# Side-chain swaps in a minibinder against a YbgC/FadM family thioesterase

The binder covered an exposed β-strand edge and the neighbouring helical surface of a YbgC/FadM family acyl-CoA thioesterase. All structures and effects on binding described here were predicted by a model, not measured in a laboratory.

Target sequence: MTRHSFPVRIYYEDTDFSGNVYHAAYLKFFERGRTEFLRDEGIHHSELAAEGIAFAVRSMEIAFDGAAHIDDLLDVTTEIAAVSGARLTLAQTILRDGVVLTRASVIVVAIRTSGGAARMPAAIRALADKKGTD

Starting binder sequence: DEYYNMTLTLRAKDFEPVLSMDEEDTRKFVKEEWKKRKKEEGMTMSFEEFYEVVMYLVKEFSQ

This is the structural model for those sequences.
């Protein structure tokens, strides 16, 4: 089981006047969830950038099933669905008390900061191998 | 408004033109995309919500 969990508390800055969380805020929570997933595996964006590698989102499919509100404590989950060449596909969810509010499928590509595609770093490919041994 | 059963698919290639536009042209472009998706995909998101989602993702598309 390689599902990563990252807690996010909803603050007023995340909400509109009525207390509903902005749709764009969920994307920020997903991005933070991906970053912390990689960090917990020892993979840091700043260190990759020093090696000339960055990630760009190629696509995101998002299903919005329910709203979050002020003071909610959300669980942002991330797991690897696939790794192939320069691509990393991540399945993400946002839950409140075990109830799914938002789901995403995110395709991320490794790129050279100088331009062009980069091979997915070995550390990330190793994560996919761990998923496959279960 | 209504969050229920709404799915949104955003691809970097669909918004690549935005990277070279000013704010006024960006809003026009995104508004036409928003109208298309409301009509063809049943999207229920307001324009301003969709615009903010797109502008956030454009940062992620370009790093």
């Amino acid at each position: 089981m390689t599902r990563h969990s990252f807690p996010v508390r909803i603050y007023y800055e995340d909400t509109d006047f009525s207390g509903n969380v902005y749709h764009a805020a969920y994307l920020k929570f997903f991005e933070r969830g991906r970053t912390e997933f990689l960090r917990d595996e020892g993979i840091h964006h700043s260190e990759l950038a020093a090696e000339g590698i960055a990630f760009a989102v190629r696509s995101m499919e998002i299903a919005f099933d329910g709203a979050a509100h002020i003071d909610d404590l959300l669980d942002v989950t991330t797991e690897i669905a696939a790794v192939s060449g320069a691509r990393l596909t991540l399945a993400q969810t946002i839950l409140r008390d075990g109830v799914v509010l938002t789901r995403a499928s995110v395709i991320v590509v490794a790129i050279r900061t100088s331009g062009g595609a980069a091979r997915m770093p070995a550390a990330i490919r190793a994560l996919a191998d761990k998923k496959g041994t279960d | 408004d209504e969050y229920y059963n709404m799915t949104l698919t955003l691809r970097a290639k669909d918004f690549e033109p935005v990277l070279s536009m000013d704010e006024e042209d960006t809003r026009k472009f995104v508004k036409e995309e928003w109208k298309k998706r409301k009509k063809e995909e049943g999207m229920t998101m307001s324009f301003e919500e969709f615009y903010e989602v797109v502008m956030y993702l454009v940062k992620e598309f370009s790093q």

The strand of this 63-residue minibinder paired with the backbone of target Met60, Ile62 and Phe64, while its third helix ran from target His23 towards Val57. Each design was built on the best so far, the current lead, and compared with it. All swapped residues belonged to the binder.

## Isoleucine in place of Leu8, lysine in place of Glu32

Leu8, in the strand, hydrogen-bonded to the backbone of target Ile62; Glu32, in the second helix, had no stable target contact. Predicted affinity was essentially unchanged, and the starting design remained the lead. Ile8 kept the bond and reached target Phe64, and binder Tyr4 met target Asp65, without evident benefit.

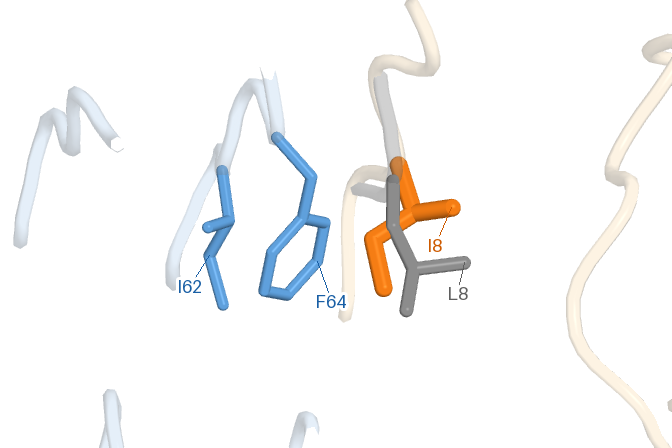
Isoleucine (orange) in place of Leu8 (gray), with target Ile62 and Phe64 (blue). Only one of the repeated predictions is pictured each time, with dashes for its possible hydrogen bonds; the text follows the consensus of the predictions, so the two can differ.

## Arginine in place of Lys59

Lys59, in the third helix, had no persistent partner on the target. The design was level with the lead by the score and was set aside. Arginine found no partner either, which probably explained the result.

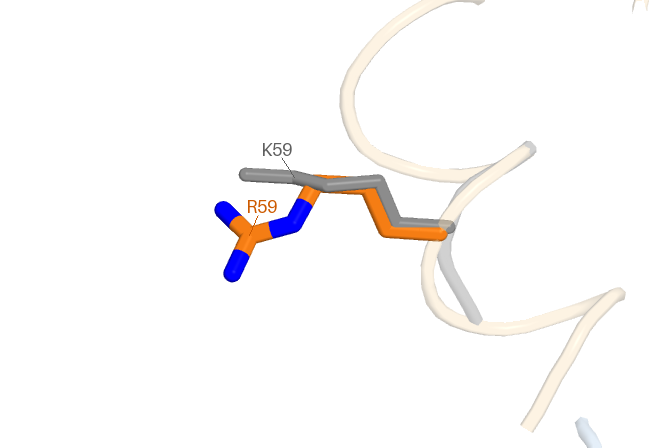
Arginine in place of Lys59, with no target residue near enough to show.

## Methionine in place of Glu52, alanine in place of Phe61

In the third helix, Glu52 grazed target Ala24, and Phe61 rested against target Val57. The design was superior by the score and became the current lead. Met52 lay against target Tyr22, while Ala61 only brushed target Ala56 and Val57. Binder Arg11 and Leu57 lost contact with target Ser59 and Leu27, respectively. Flexible, nonpolar methionine plausibly suited the aromatic ring, but neither swap was tested alone.

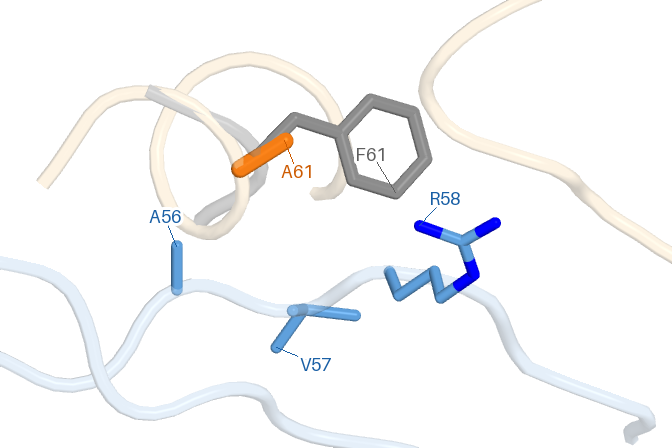
Alanine in place of Phe61, with target Ala56, Val57 and Arg58.

## Leucine in place of Glu60

Glu60, late in the third helix, formed a salt bridge with target Arg34, touched target Glu31 and Val57, and bonded to the latter's backbone. Predicted affinity hardly moved, and the lead stood. Leucine preserved the packing and backbone bond, but the salt bridge disappeared, as did binder Tyr56's hydrogen bond to target Glu31. Relief of repulsion between the glutamates may have offset these losses.

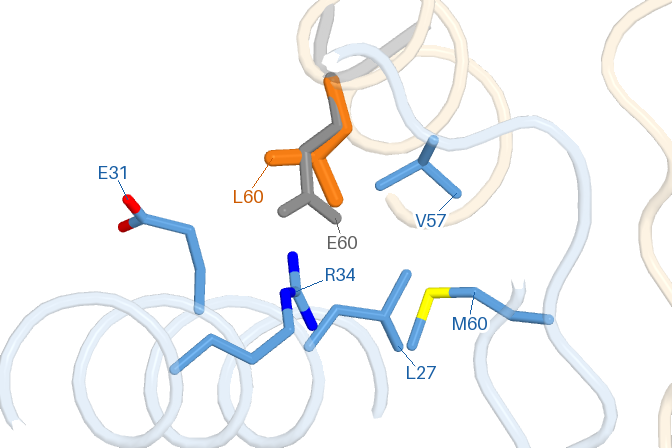
Leucine in place of Glu60, with target Glu31, Arg34 and Val57.

## Tyrosine in place of Gln63

The C-terminal Gln63 lay against target Phe55. By the score, the design was equivalent to the lead, and glutamine stayed. Tyrosine instead touched target Ala54, Ile111 and Thr113, apparently an even trade.

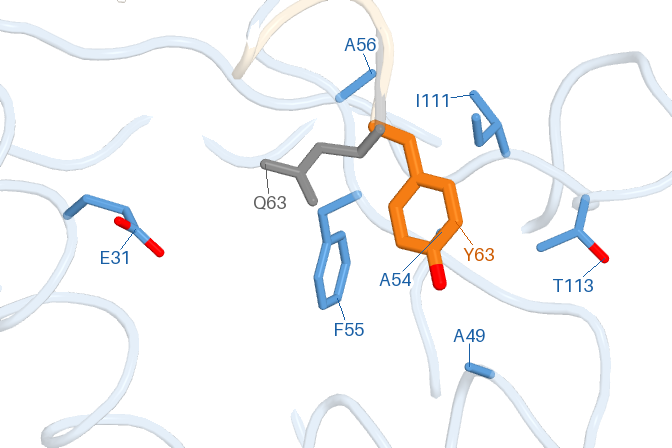
Tyrosine in place of Gln63, with target Ala54, Phe55, Ile111 and Thr113.

## Glutamate in place of Tyr56

Tyr56, midway along the third helix, leaned on target Leu27 and Lys28 and hydrogen-bonded to target Glu31. Predicted affinity was higher, and this design became the current lead. Glu56 retained the packing without the hydrogen bond. Its negative charge may have complemented target Lys28, although no salt bridge appeared.

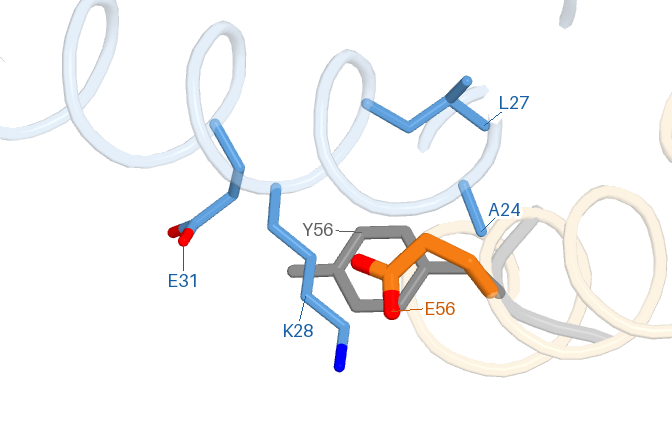
Glutamate in place of Tyr56, with target Leu27, Lys28 and Glu31.

## Lysine in place of Glu24, phenylalanine in place of Leu57

Glu24, in the second helix, had no lasting target contact; Leu57, in the third, touched target Met60. The design was comparable by the score and was not kept. Lys24 remained unengaged, while Phe57 spread across target Val57, Ser59 and Met60, suggesting room for a ring but little need for one.

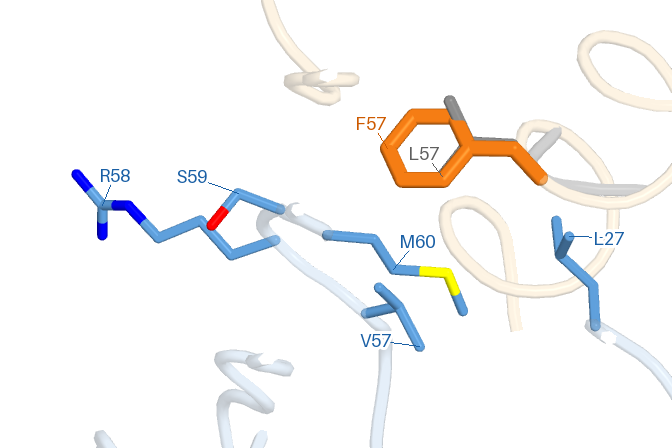
Phenylalanine in place of Leu57, with target Val57, Ser59 and Met60.

## Isoleucine in place of Leu8, leucine in place of Glu60

Leu8 paired with target Ile62, and Glu60 engaged target Glu31, Arg34 and Val57. Predicted affinity stayed about the same, leaving the lead unchanged. Both backbone bonds survived, and Ile8 and Leu60 reached target Phe64 and Leu27, respectively. The added nonpolar contact may have balanced the lost salt bridge.

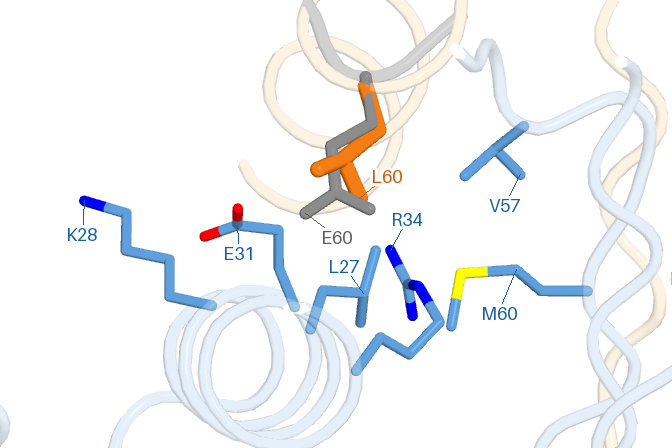
Leucine in place of Glu60, with target Leu27, Glu31, Arg34 and Val57.

## Tyrosine in place of Glu49, aspartate in place of Glu56

Glu49, early in the third helix, lay against target Tyr22 and His23 and hydrogen-bonded to the histidine's backbone and side chain, despite the like charge of nearby target Asp16. Glu56 touched target Leu27 and Lys28. The design was inferior by the score and was discarded.

Tyr49 bonded to target Asp16 and still touched Tyr22, but released His23. Binder Asp56 stayed on target Leu27 and exchanged packing against Lys28 for a salt bridge. Losing the histidine bonds was a plausible cost, although the shorter acid could also have contributed.

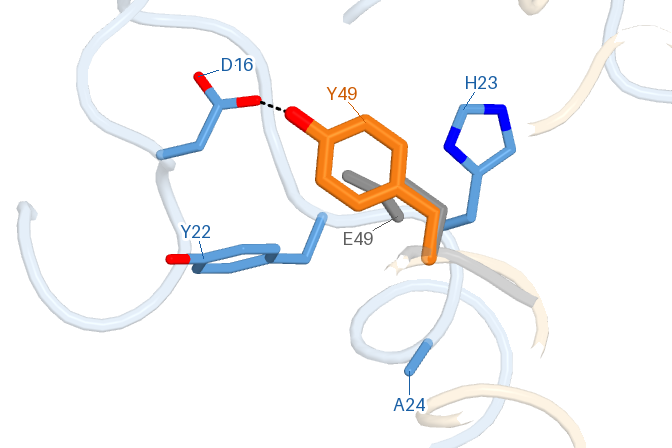
Tyrosine in place of Glu49, with target Asp16, Tyr22 and His23.

## Leucine in place of Glu60, alongside Glu56

Glu60, still bridged to target Arg34, was now swapped alone in the lead containing Glu56. Predicted affinity was again similar, and glutamate was retained. Leucine maintained the contacts with target Glu31 and Val57, backbone bond included, suggesting that the salt bridge was dispensable while these persisted.

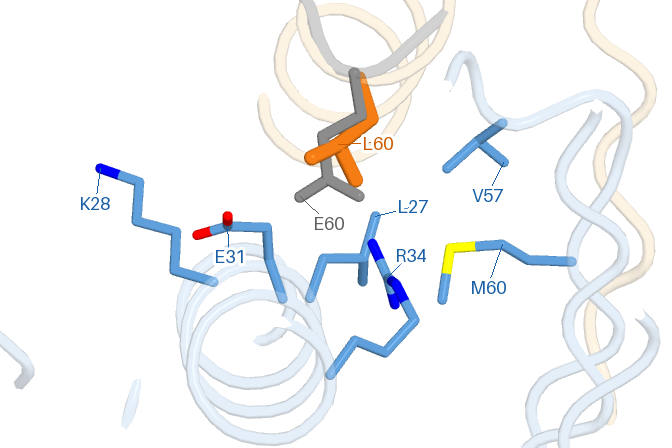
Leucine in place of Glu60, with target Lys28, Glu31, Arg34 and Val57.

## Alanine in place of Val54

Val54, in the third helix, did not consistently touch the target. The design roughly tied with the lead by the score and was not adopted. Alanine was equally uninvolved, so the trimming probably left the interface undisturbed.

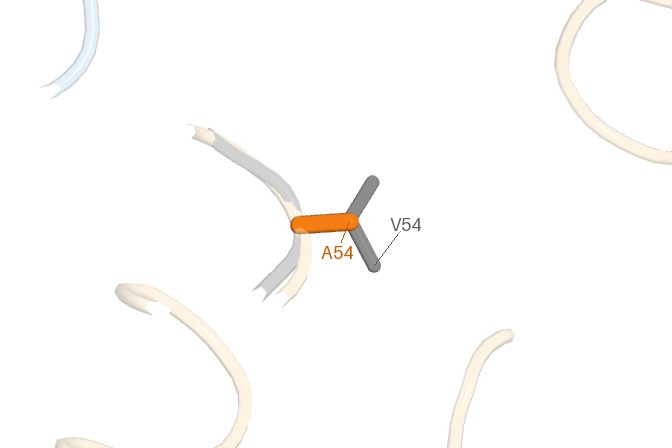
Alanine in place of Val54, with no target residue close enough to show.

## Tryptophan in place of Leu10, threonine in place of Gln63

Leu10, in the strand, paired with the backbone of target Met60; Gln63 now only skimmed target Ala54, Phe55 and Ile111. Predicted affinity was lower, and both swaps were dropped. Trp10 kept the pairing and touched target Ser59, Thr63 met target Ile111, and binder Leu57 regained target Leu27. These contacts did not explain the decline.

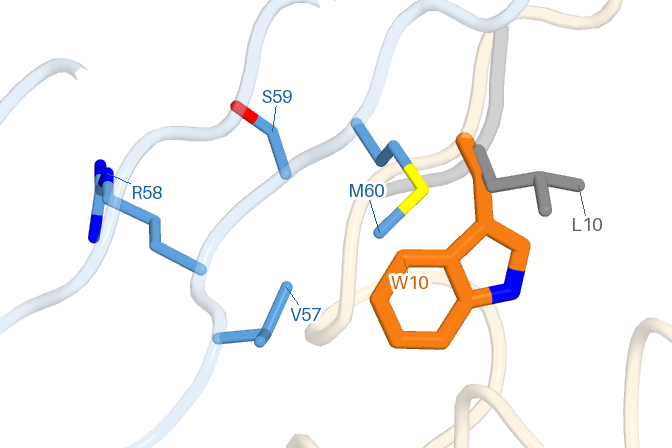
Tryptophan in place of Leu10, with target Ser59 and Met60.

## Isoleucine in place of Leu8

Leu8, the backbone partner of target Ile62, was next swapped alone. Predicted affinity showed no clear change, so leucine stayed. Isoleucine again added contact with target Phe64; the backbone bond, available to either residue, probably mattered more.

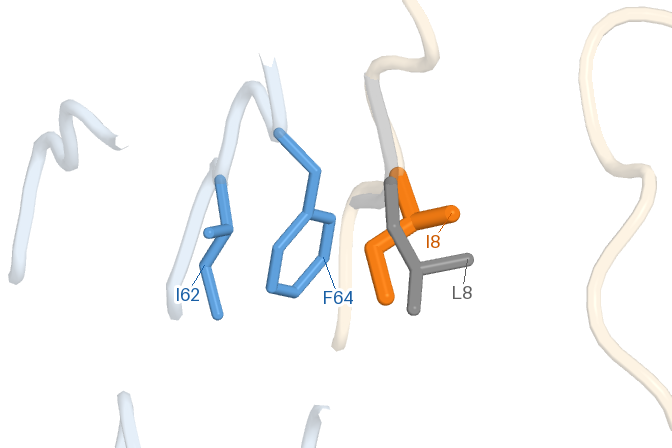
Isoleucine in place of Leu8, with target Ile62 and Phe64.

## Leucine in place of Tyr4, serine in place of Met6

Tyr4, in the N-terminal loop, covered target Asp65, Gly66 and Ala67. Met6, in the strand, lay against target Phe64 and bonded to its backbone. The design was on a par with the lead by the score and was not kept. Leu4 retained only target Asp65, and Ser6 lost the bond and most contact. New packing of binder Tyr3 against target Phe64, and binder Thr9 against target Glu61, may have compensated.

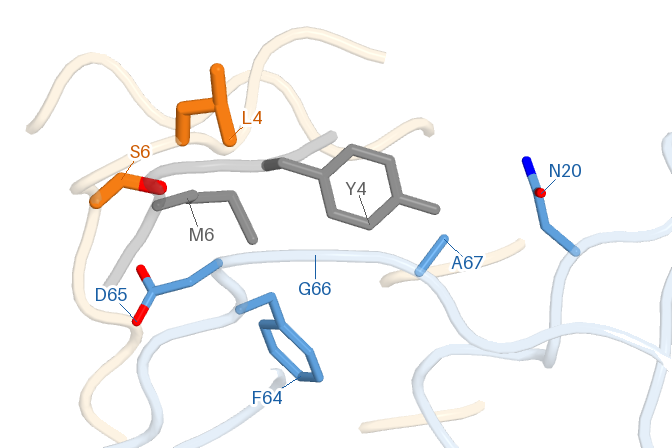
Leucine in place of Tyr4 and serine in place of Met6, with target Phe64 through Ala67.

## Glutamine in place of Glu56, lysine in place of Glu60

Glu56 rested on target Leu27 and Lys28, while Glu60 contacted target Glu31, Arg34 and Val57. Predicted affinity was far lower, and the lead stood. Gln56 kept its packing, but Lys60 lost all stable contact, even the backbone bond. Binder Leu57 now touched target Val57, and binder Lys59 formed a salt bridge with target Glu31. Repulsion between Lys60 and target Arg34 may have displaced the helix end, though removing Glu56's charge could have shared the blame.

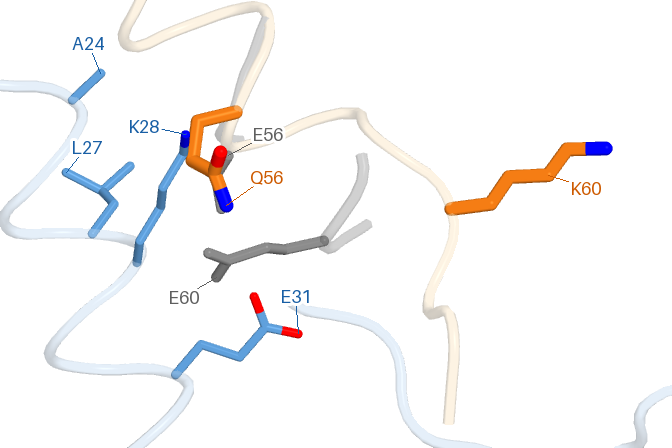
Lysine in place of Glu60 and glutamine in place of Glu56, with the old binder overlaid on the new pose beside target Leu27, Lys28 and Glu31.

## Leucine in place of Met45

Met45, in the loop before the third helix, touched target His23 and Phe64. The score did not separate this design from the lead, which was retained. Leucine touched only the histidine, and binder Glu49 lost its packing and side-chain bond there. The contacts left this tolerance unexplained.

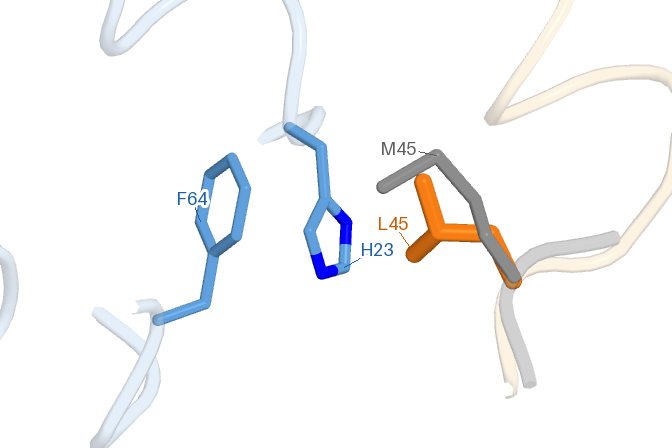
Leucine in place of Met45, with target His23 and Phe64.

## Aspartate in place of Met45

The same methionine, against target His23 and Phe64, gave way to an acid. Predicted affinity was much the same, and methionine stayed. Asp45 gave up the packing but hydrogen-bonded to the histidine's side chain, perhaps replacing the bond that binder Glu49 lost.

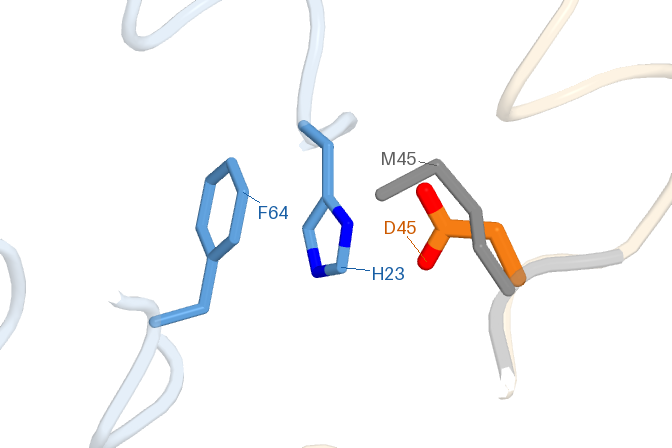
Aspartate in place of Met45, with target His23 and Phe64.

## Methionine in place of Leu10 and of Ala61

Leu10 paired with target Met60, and Ala61 lightly touched target Ala56 and Val57. The design proved inferior by the score and was rejected. The methionines reproduced those contacts, leaving both the cause and the responsible swap unresolved.

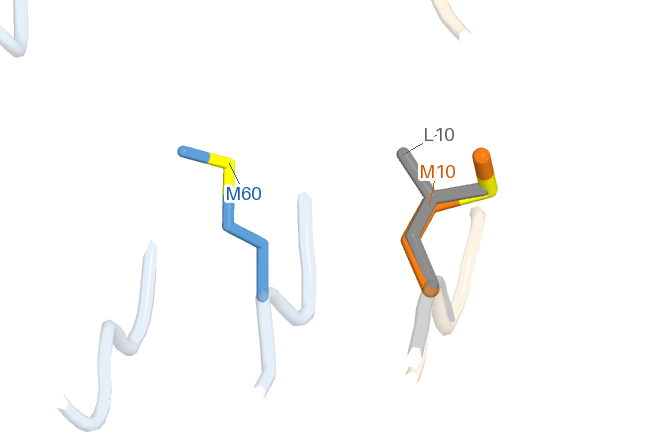
Methionine in place of Leu10, with target Met60.

## The final design and what the target favored

The best design carried methionine in place of Glu52, glutamate in place of Tyr56 and alanine in place of Phe61. It was far superior to the start by the score, and its interface was predicted with confidence.

Final binder sequence: DEYYNMTLTLRAKDFEPVLSMDEEDTRKFVKEEWKKRKKEEGMTMSFEEFYMVVMELVKEASQ

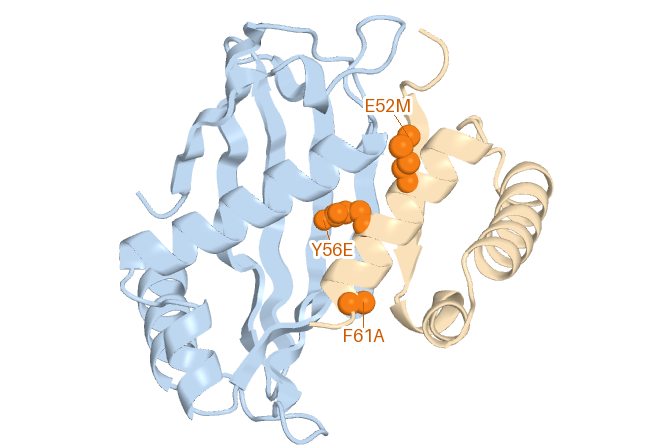
The final complex, with the target pale blue, the binder pale orange and the changed side chains as orange spheres.

The predictions favored a binder whose residues 5, 6, 8, 10 and 12 offered backbone hydrogen bonds to the target edge from Arg58 to Phe64. Leucine or isoleucine served at position 8, and leucine at 10.

Along the third helix, they favored Glu49 as a hydrogen-bond partner for target His23, nonpolar Met52, Val53 and Leu57 against target Tyr22, Leu27 and Met60, respectively, and glutamate over tyrosine at 56, beside target Lys28. Position 60 accepted glutamate or leucine, both preserving the backbone bond to target Val57, and a small alanine sufficed at 61. Binder positions 4, 6 and 45 tolerated change.

The predictions argued against Lys60 with Gln56 most strongly, and also against Tyr49 with Asp56, Trp10 with Thr63, and Met10 with Met61, each tested in the binder only as a pair. Simply adding contact did not reliably raise predicted affinity.